The surface this binder covers is mostly one face of the target's C-terminal helix, a strip of aromatic and aliphatic side chains with charged residues at its edges. The target is a co-chaperone DjlA N-terminal domain-containing protein from Bacillota, and the binder is a helical minibinder of 94 residues. All structures and binding outcomes here are computed predictions, and none comes from an experiment.

Target sequence: MFLNMLNERESKDFLELALIAMNINGIIKESEKAVFQTYKMETGLQDYELVGKDYNQLVTVFQASTKKVKKAIIIELAGVLDADEEVDENERKWIEKLGIDWGFRNTEIRKMVRWVEDFNDLLKEGYEYINNR

Starting binder: SENLIKALEVFLRILRKYGKYMPDLLVFIGLYEAAENMYEEVTDEEDKKLLEEMMPIVKQLMEIATQKNPDMEKYRRLIDEVIELLEKFLERNS

Predicted complex (target, then binder):
Amino acid sequence: MFLNMLNERESKDFLELALIAMNINGIIKESEKAVFQTYKMETGLQDYELVGKDYNQLVTVFQASTKKVKKAIIIELAGVLDADEEVDENERKWIEKLGIDWGFRNTEIRKMVRWVEDFNDLLKEGYEYINNR
Amino acid sequence: SENLIKALEVFLRILRKYGKYMPDLLVFIGLYEAAENMYEEVTDEEDKKLLEEMMPIVKQLMEIATQKNPDMEKYRRLIDEVIELLEKFLERNS
Repeated sequence: MFLNMLNERESKDFLELALIAMNINGIIKESEKAVFQTYKMETGLQDYELVGKDYNQLVTVFQASTKKVKKAIIIELAGVLDADEEVDENERKWIEKLGIDWGFRNTEIRKMVRWVEDFNDLLKEGYEYINNR
Repeated sequence: SENLIKALEVFLRILRKYGKYMPDLLVFIGLYEAAENMYEEVTDEEDKKLLEEMMPIVKQLMEIATQKNPDMEKYRRLIDEVIELLEKFLERNS
């Protein structure tokens, strides 16, 4: 969706951050794994080996990124967390803290998450009709 | 198929609401699949012609969705063309 805005360094750090997001509840869902593989394809980083970077290090490194890149990252992270089910309370709190650490207002973050949920609802409905033809 | 018509209606809603600002590969893959399957079902010559015109344009949109610096003027023009063709097809078949 928006990963083409990220440079190579940002793309690698995004994959590291997405891994942390998917682990919020201690179990990574199969739908989240599938979305993560599309991230590798969209960034061209199929061969990148994740090193398991620290959350605070990643948040700090992204402070230098543009607001557009930070928005794109929040939207994409909400997308992976919404892959199969709605974003749960722990995941919402995690995304909200990330956005606040990057200088967004809470209302902006909630609007972005809702936008992702609405888009994914339509996309899922379209594929359900195709798959049930 | 009624479900294929409904799928096309949903993808039209996606294009109207989100499509002009955001190339998305999964949207265009789904739209292409729905259009291709509908093409195999229709017998009306005008309906076939609409789908034949639409599918190559959707293929171009798929290509644009994988580009780092897409031509957004061309992209929005192609989106408008697909919306128009899809509206015509659905008006005839709803």

Each mutant is built on and compared with the current lead, the best design so far.

## A7Y

Binder A7, in helix 1, rests against target Y129. Is A7Y worth making for tighter binding? No, it is predicted to bind far worse. The model cannot place the binder with confidence, which suggests that tyrosine is too large for this spot.

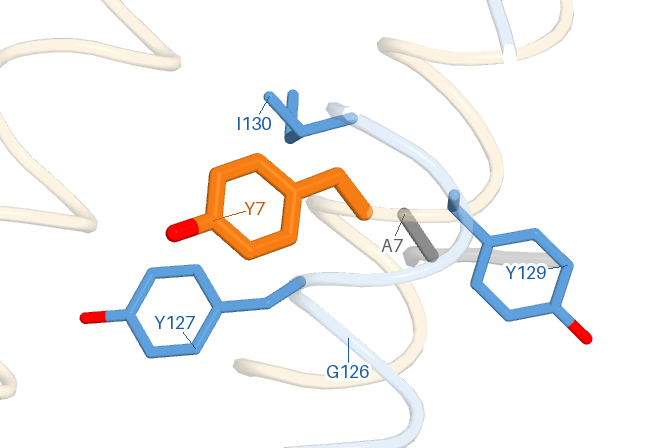
A7Y near target G126, Y127, Y129 and I130, with the old side chain gray, the new one orange and target residues blue. In every panel, a dashed line is a polar contact in that particular model; the text follows the consensus of the predictions, so the two can differ.

## K6M+N37F+L51A

Binder K6 in helix 1 touches target Y129, binder N37 in helix 2 touches target R133, and binder L51 in helix 3 has no lasting target contact. Is K6M+N37F+L51A bad news for binding? No, it's good news: predicted binding improves, and this mutant becomes the current lead.

M6 and F37 keep the same partners, while A51 stays off the interface. Methionine may suit the tyrosine ring, and phenylalanine can lie along an arginine, but no one replacement can take the credit.

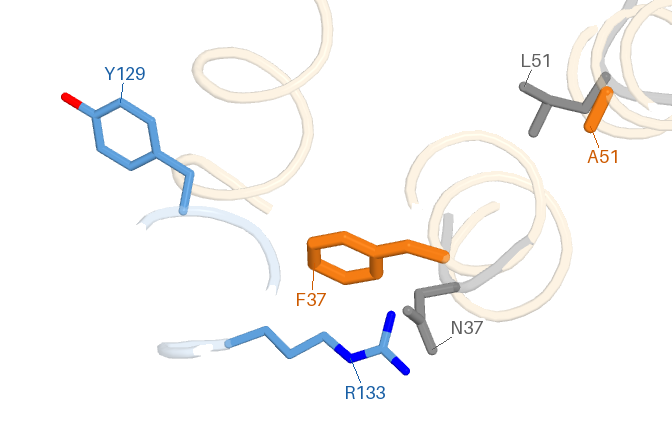
N37F and L51A with target Y129 and R133, the old binder overlaid on the new pose.

## P23T

Binder P23, in the loop before helix 2, only grazes target M1. Does P23T loosen the binder's hold? No, the predicted hold becomes firmer, and T23 joins the current lead.

Threonine brushes target M1 and N4, while binder D24 and V27 gain contacts with target F119 and L123, respectively. Removing proline's backbone constraint may let these neighbors settle closer.

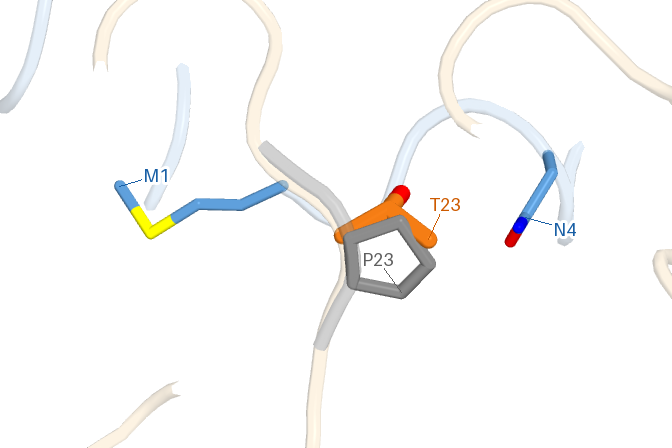
P23T beside target M1 and N4.

## L26N

Binder L26, in helix 2, leans on target T38, and its backbone hydrogen-bonds to target Y127. Would binding get stronger with L26N? No, it is expected to weaken. The hydrogen bond survives but the T38 contact goes, probably because a polar amide is a poor substitute for leucine's hydrophobic surface.

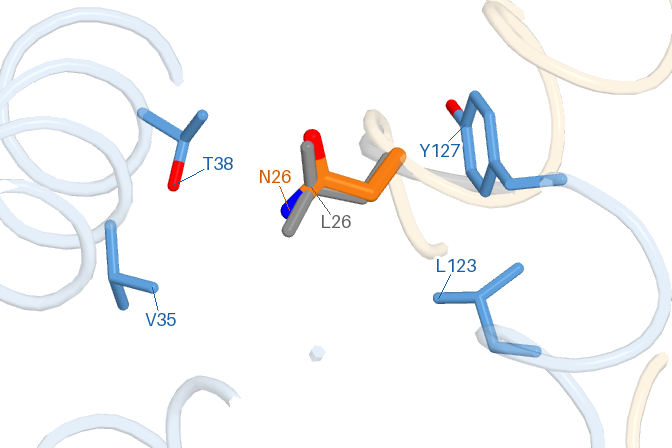
L26N among target V35, T38, L123 and Y127.

## E40Q

Binder E40, in helix 2, just reaches target R133. Is E40Q worth synthesizing? Probably not, as predicted binding looks unchanged, and the current lead stays. Glutamine finds no steady partner, so the charge at this edge position seems to contribute little.

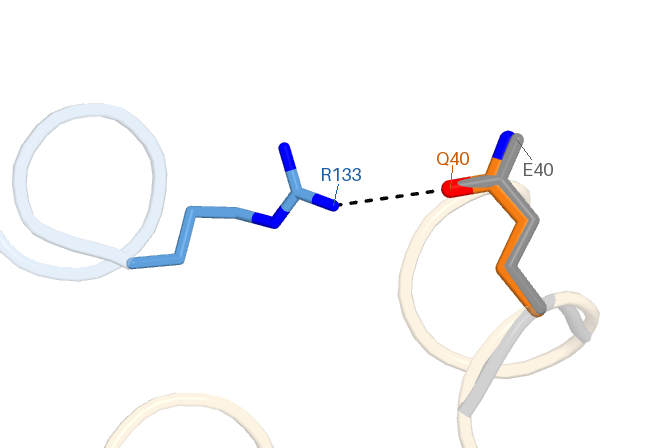
E40Q near target R133.

## Y18M+T66W+K68Q

Binder Y18 in helix 1 lies against target W115 and F119, and binder T66 in helix 3 against target M41. The binder's loop residue K68 touches target N4 and hydrogen-bonds to the backbone of target L6. Is Y18M+T66W+K68Q bad news? Yes, predicted binding is far worse.

W66 still meets M41, but M18 loses W115 and Q68 only skims target T43 and G44. Either loss could contribute.

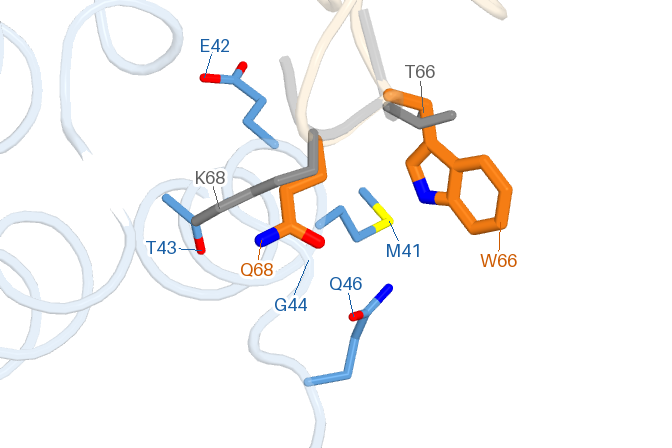
K68Q and T66W with target M41, E42, T43, G44 and Q46, the old binder overlaid on the new pose.

## N3Q

Binder N3, early in helix 1, hydrogen-bonds to the backbone of target N132. Does N3Q reduce the hold? No, the modelled hold is about the same, and the current lead keeps N3. The longer amide loses the bond and lightly touches target Y129 and N132, suggesting that this bond is dispensable.

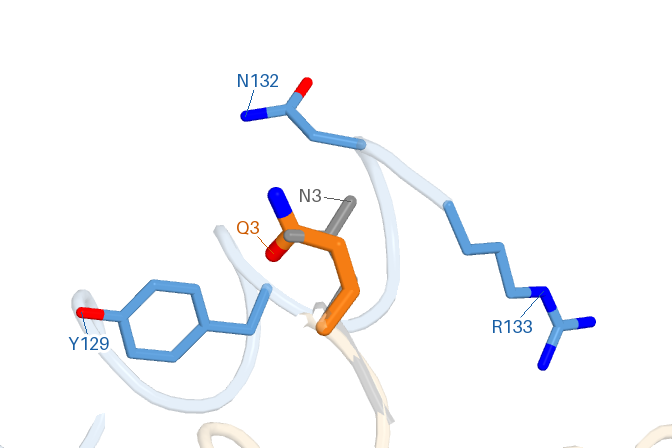
N3Q near target Y129, N132 and R133.

## D24W+L25I+K68Y

The binder's loop residue D24 touches target M1 and F119, close to the like charge of target E42. Binder L25, in helix 2, nestles against target T38, M41 and E42, while binder K68 engages target N4 and L6. Would D24W+L25I+K68Y strengthen binding? No, it is predicted to weaken sharply.

W24 reaches target G79 and V116 and hydrogen-bonds to target E76. However, I25 loses T38, and Y68 meets target L6 and N7 without lysine's hydrogen bond. The added contacts apparently cannot make up for the altered fit.

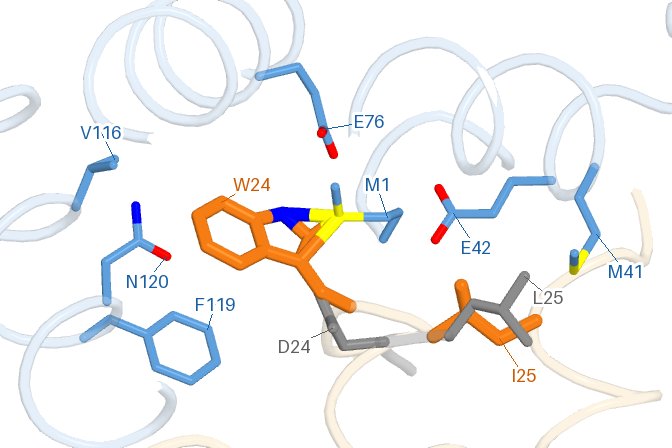
D24W and L25I among target M1, M41, E42, E76, V116, F119 and N120.

## F11H+R13L+L25I

In helix 1, binder F11 covers target L123, G126 and I130, and binder R13 forms a salt bridge with target E125. Binder L25 sits against target T38, M41 and E42. Is F11H+R13L+L25I worth making? No, predicted binding is much worse.

No reliable bound arrangement emerges. A more polar ring on a hydrophobic patch and the removal of a salt bridge are both plausible causes, and isoleucine may add to the cost.

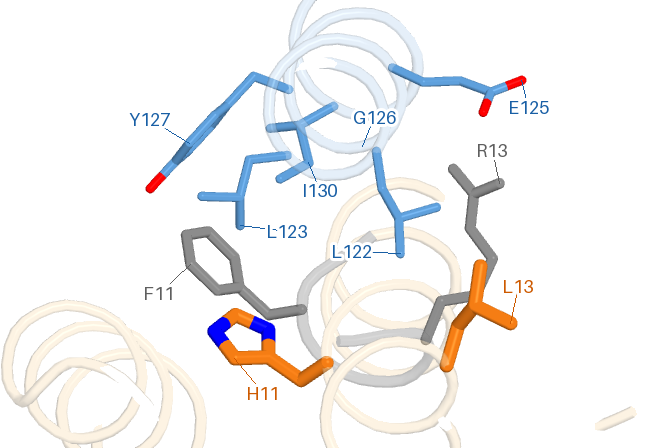
F11H and R13L with target L122, L123, E125, G126, Y127 and I130.

## F37Y

Binder F37 lies against target R133. Is F37Y bad news? In the prediction it is neither good nor bad, so F37 stays. Tyrosine keeps the same contact, and its hydroxyl appears to add nothing.

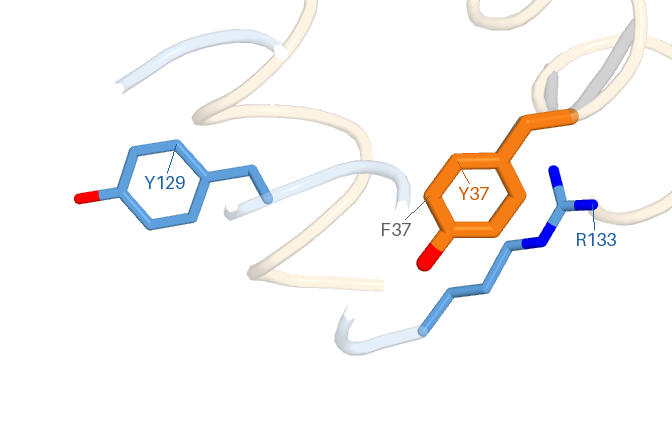
F37Y beside target Y129 and R133.

## D24L+E33D+K68S

Binder D24 touches target M1 and F119, binder E33 in helix 2 touches target I130, and binder K68 reaches target N4 and L6. Does D24L+E33D+K68S loosen the hold? Yes, the predicted hold is greatly reduced.

L24 keeps only F119, D33 trades I130 for a salt bridge with target R133, and S68 has no stable partner. The lost packing may outweigh the better charge pairing.

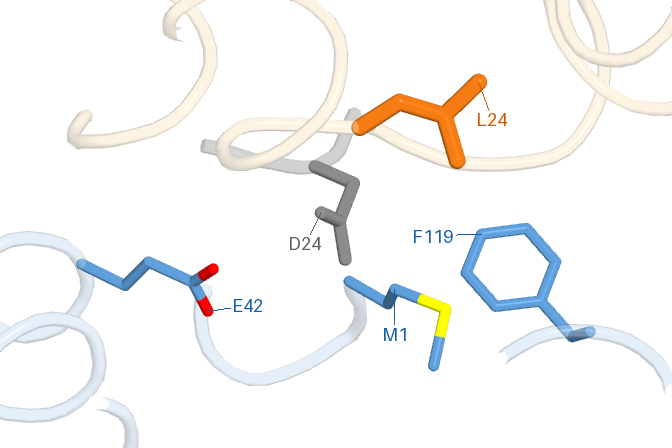
D24L near target M1, E42 and F119.

## M22E+V27A+F37L

The binder's loop residue M22 tucks among target M1, F2, W115 and F119. In helix 2, binder V27 meets target F119 and L123, and binder F37 meets target R133. Would M22E+V27A+F37L bind more strongly? No, it is expected to be far weaker.

L37 retains R133, but E22 keeps only F2 and W115, and A27 hardly reaches L123. Putting a charge in a hydrophobic cluster while trimming a nearby side chain is the likely trouble.

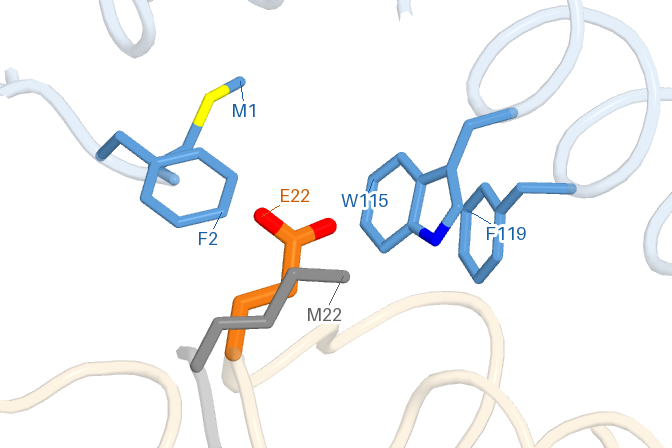
M22E among target M1, F2, W115 and F119.

## D24E

Binder D24 rests on target M1 and F119, near target E42. Is D24E worth synthesizing? No, it is predicted to bind far worse.

Glutamate keeps those neighbors, but the backbone of binder L25 loses its hydrogen bond to E42, and binder F11 and V27 both lose target L123. One extra methylene seems enough to disturb how the loop sits.

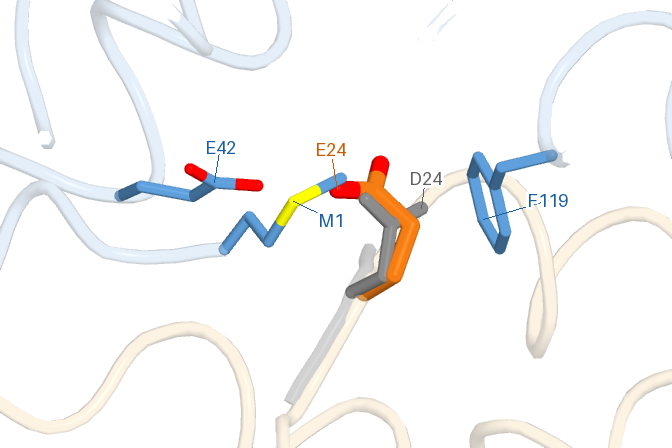
D24E near target M1, E42 and F119.

## M6F+G30R+A34L

Binder M6 touches target Y129. In helix 2, the backbone of binder G30 hydrogen-bonds to target Y127, and binder A34 touches target I130. Is M6F+G30R+A34L bad news? Yes, predicted binding falls steeply.

The model finds no convincing complex, so there are no contacts to explain the drop. All three side chains grow, making crowding a reasonable guess.

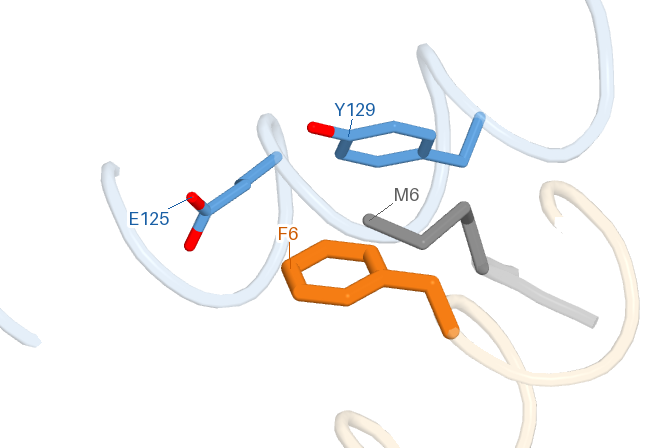
M6F beside target E125 and Y129.

## A7F

In the current lead, binder A7 lightly touches target G126, Y129 and I130. Does A7F reduce the hold? Yes, the predicted hold is far weaker. As with tyrosine, the binder's placement becomes uncertain. Alanine's light contacts probably mark a tight gap with no room for a ring.

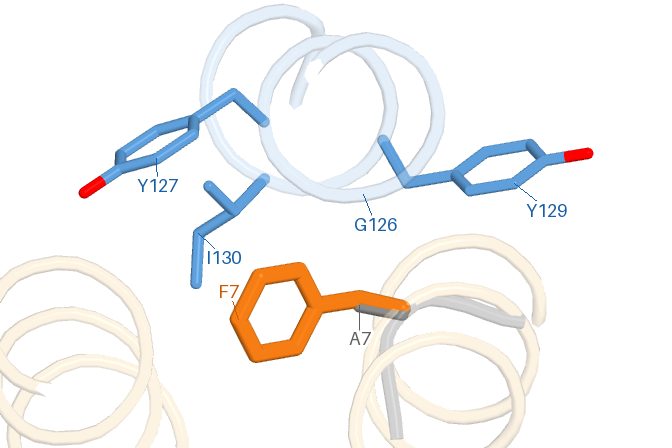
A7F near target G126, Y127, Y129 and I130.

## N3Q+Y18F+E33N

Binder N3 hydrogen-bonds to target N132, binder Y18 lies on target W115 and F119, and binder E33 touches target I130. Would N3Q+Y18F+E33N strengthen binding? No, computed binding weakens greatly.

Q3 loses its hydrogen bond, F18 and N33 keep their partners, and binder F11 and V27 slip off target L123. Since N3Q alone changes little, suspicion falls on the other two replacements.

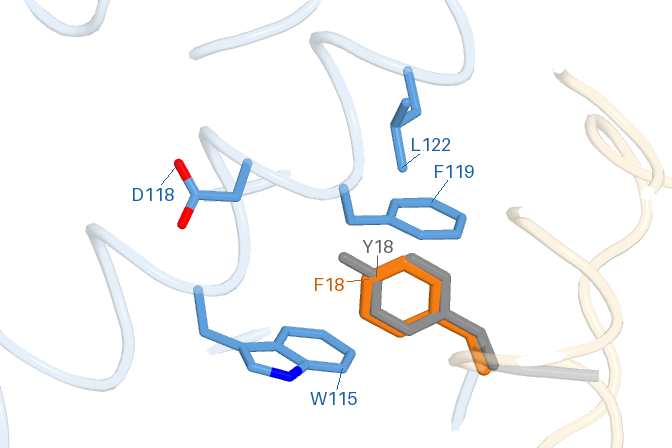
Y18F with target W115, D118, F119 and L122.

## L25A

Binder L25 fits against target T38, M41 and E42. Is L25A worth making? No, it is expected to bind much worse. Alanine only grazes E42, the backbone hydrogen bond to that residue disappears, and binder F11 and V27 lose target L123. Leucine probably anchors the start of helix 2.

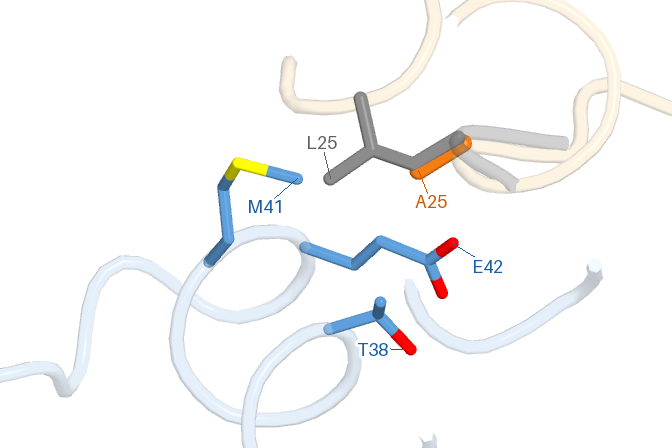
L25A beside target T38, M41 and E42.

## Y18F

Binder Y18 contacts target W115 and F119. Is Y18F alone bad news? Yes, predicted binding is far worse.

The ring keeps both partners, although binder V27 loses target L123. The hydroxyl seems to matter, but the contacts do not show why. This replacement could be enough to account for the N3Q+Y18F+E33N result.

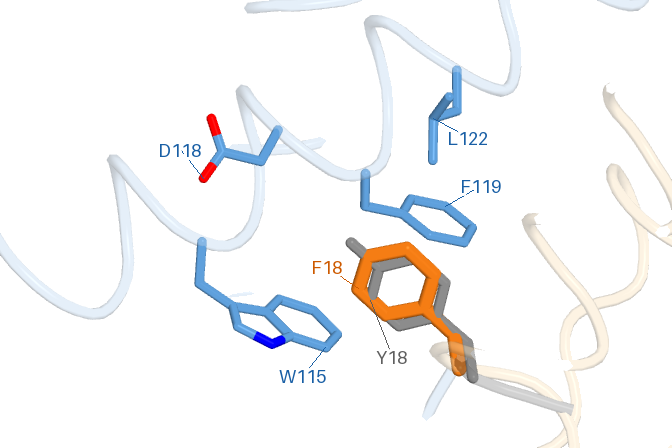
Y18F among target W115, D118, F119 and L122.

## M6V

Binder M6 rests on target Y129. Does M6V loosen the hold? No, the predicted hold is essentially unaffected, and M6 stays. Valine touches the same ring, which suggests that either modest hydrophobic side chain will do.

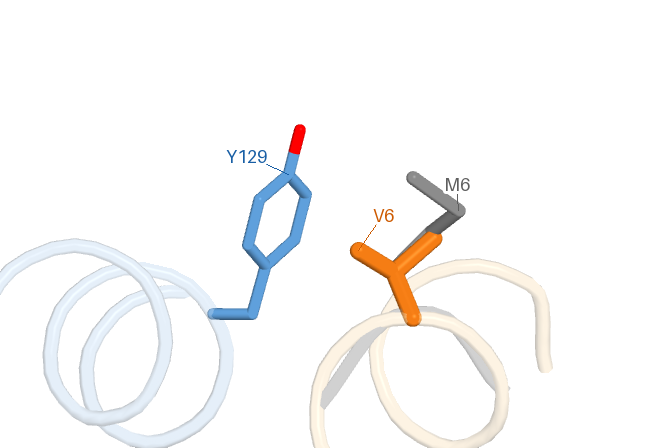
M6V beside target Y129.

## What the target wants

The best design carries K6M+P23T+N37F+L51A. It is predicted to bind far better than the starting binder, with a confidently modelled interface.

Final binder: SENLIMALEVFLRILRKYGKYMTDLLVFIGLYEAAEFMYEEVTDEEDKKLAEEMMPIVKQLMEIATQKNPDMEKYRRLIDEVIELLEKFLERNS

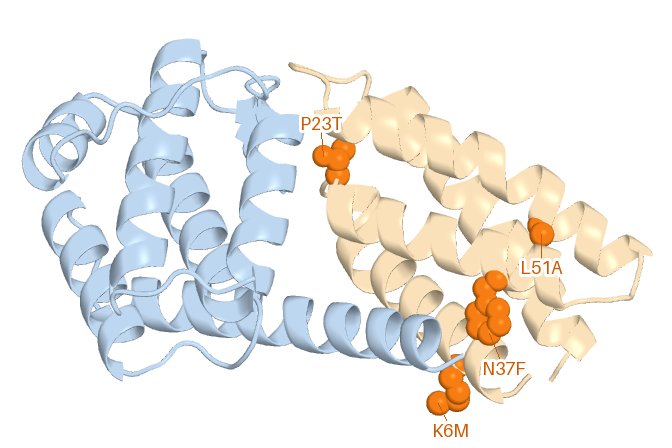
The final complex, with the target pale blue, the binder pale orange and side chains that differ from the start as orange spheres.

The predictions favor hydrophobic coverage of the target's last helix, from W115 to I130, supplied by binder V10, F11, I14, Y18, M22 and V27. Beside it, binder L25 and L26 cover the patch around target T38. Single replacements give the clearest preferences in the binder: tyrosine over phenylalanine at 18, threonine over proline at 23, aspartate over glutamate at 24, and leucine over alanine at 25 and over asparagine at 26.

The binder's edges are more forgiving. Position 6 accepts methionine or valine against target Y129, position 37 accepts phenylalanine or tyrosine against target R133, and glutamine at 3 or 40 changes little.

The predictions argue against an aromatic ring at binder position 7, where alanine fits. They also disfavor polar replacements for binder F11 or M22, bulk at G30 and A34, and the loss of R13 or K68, though these warnings are less certain because they come only from mutants with several replacements.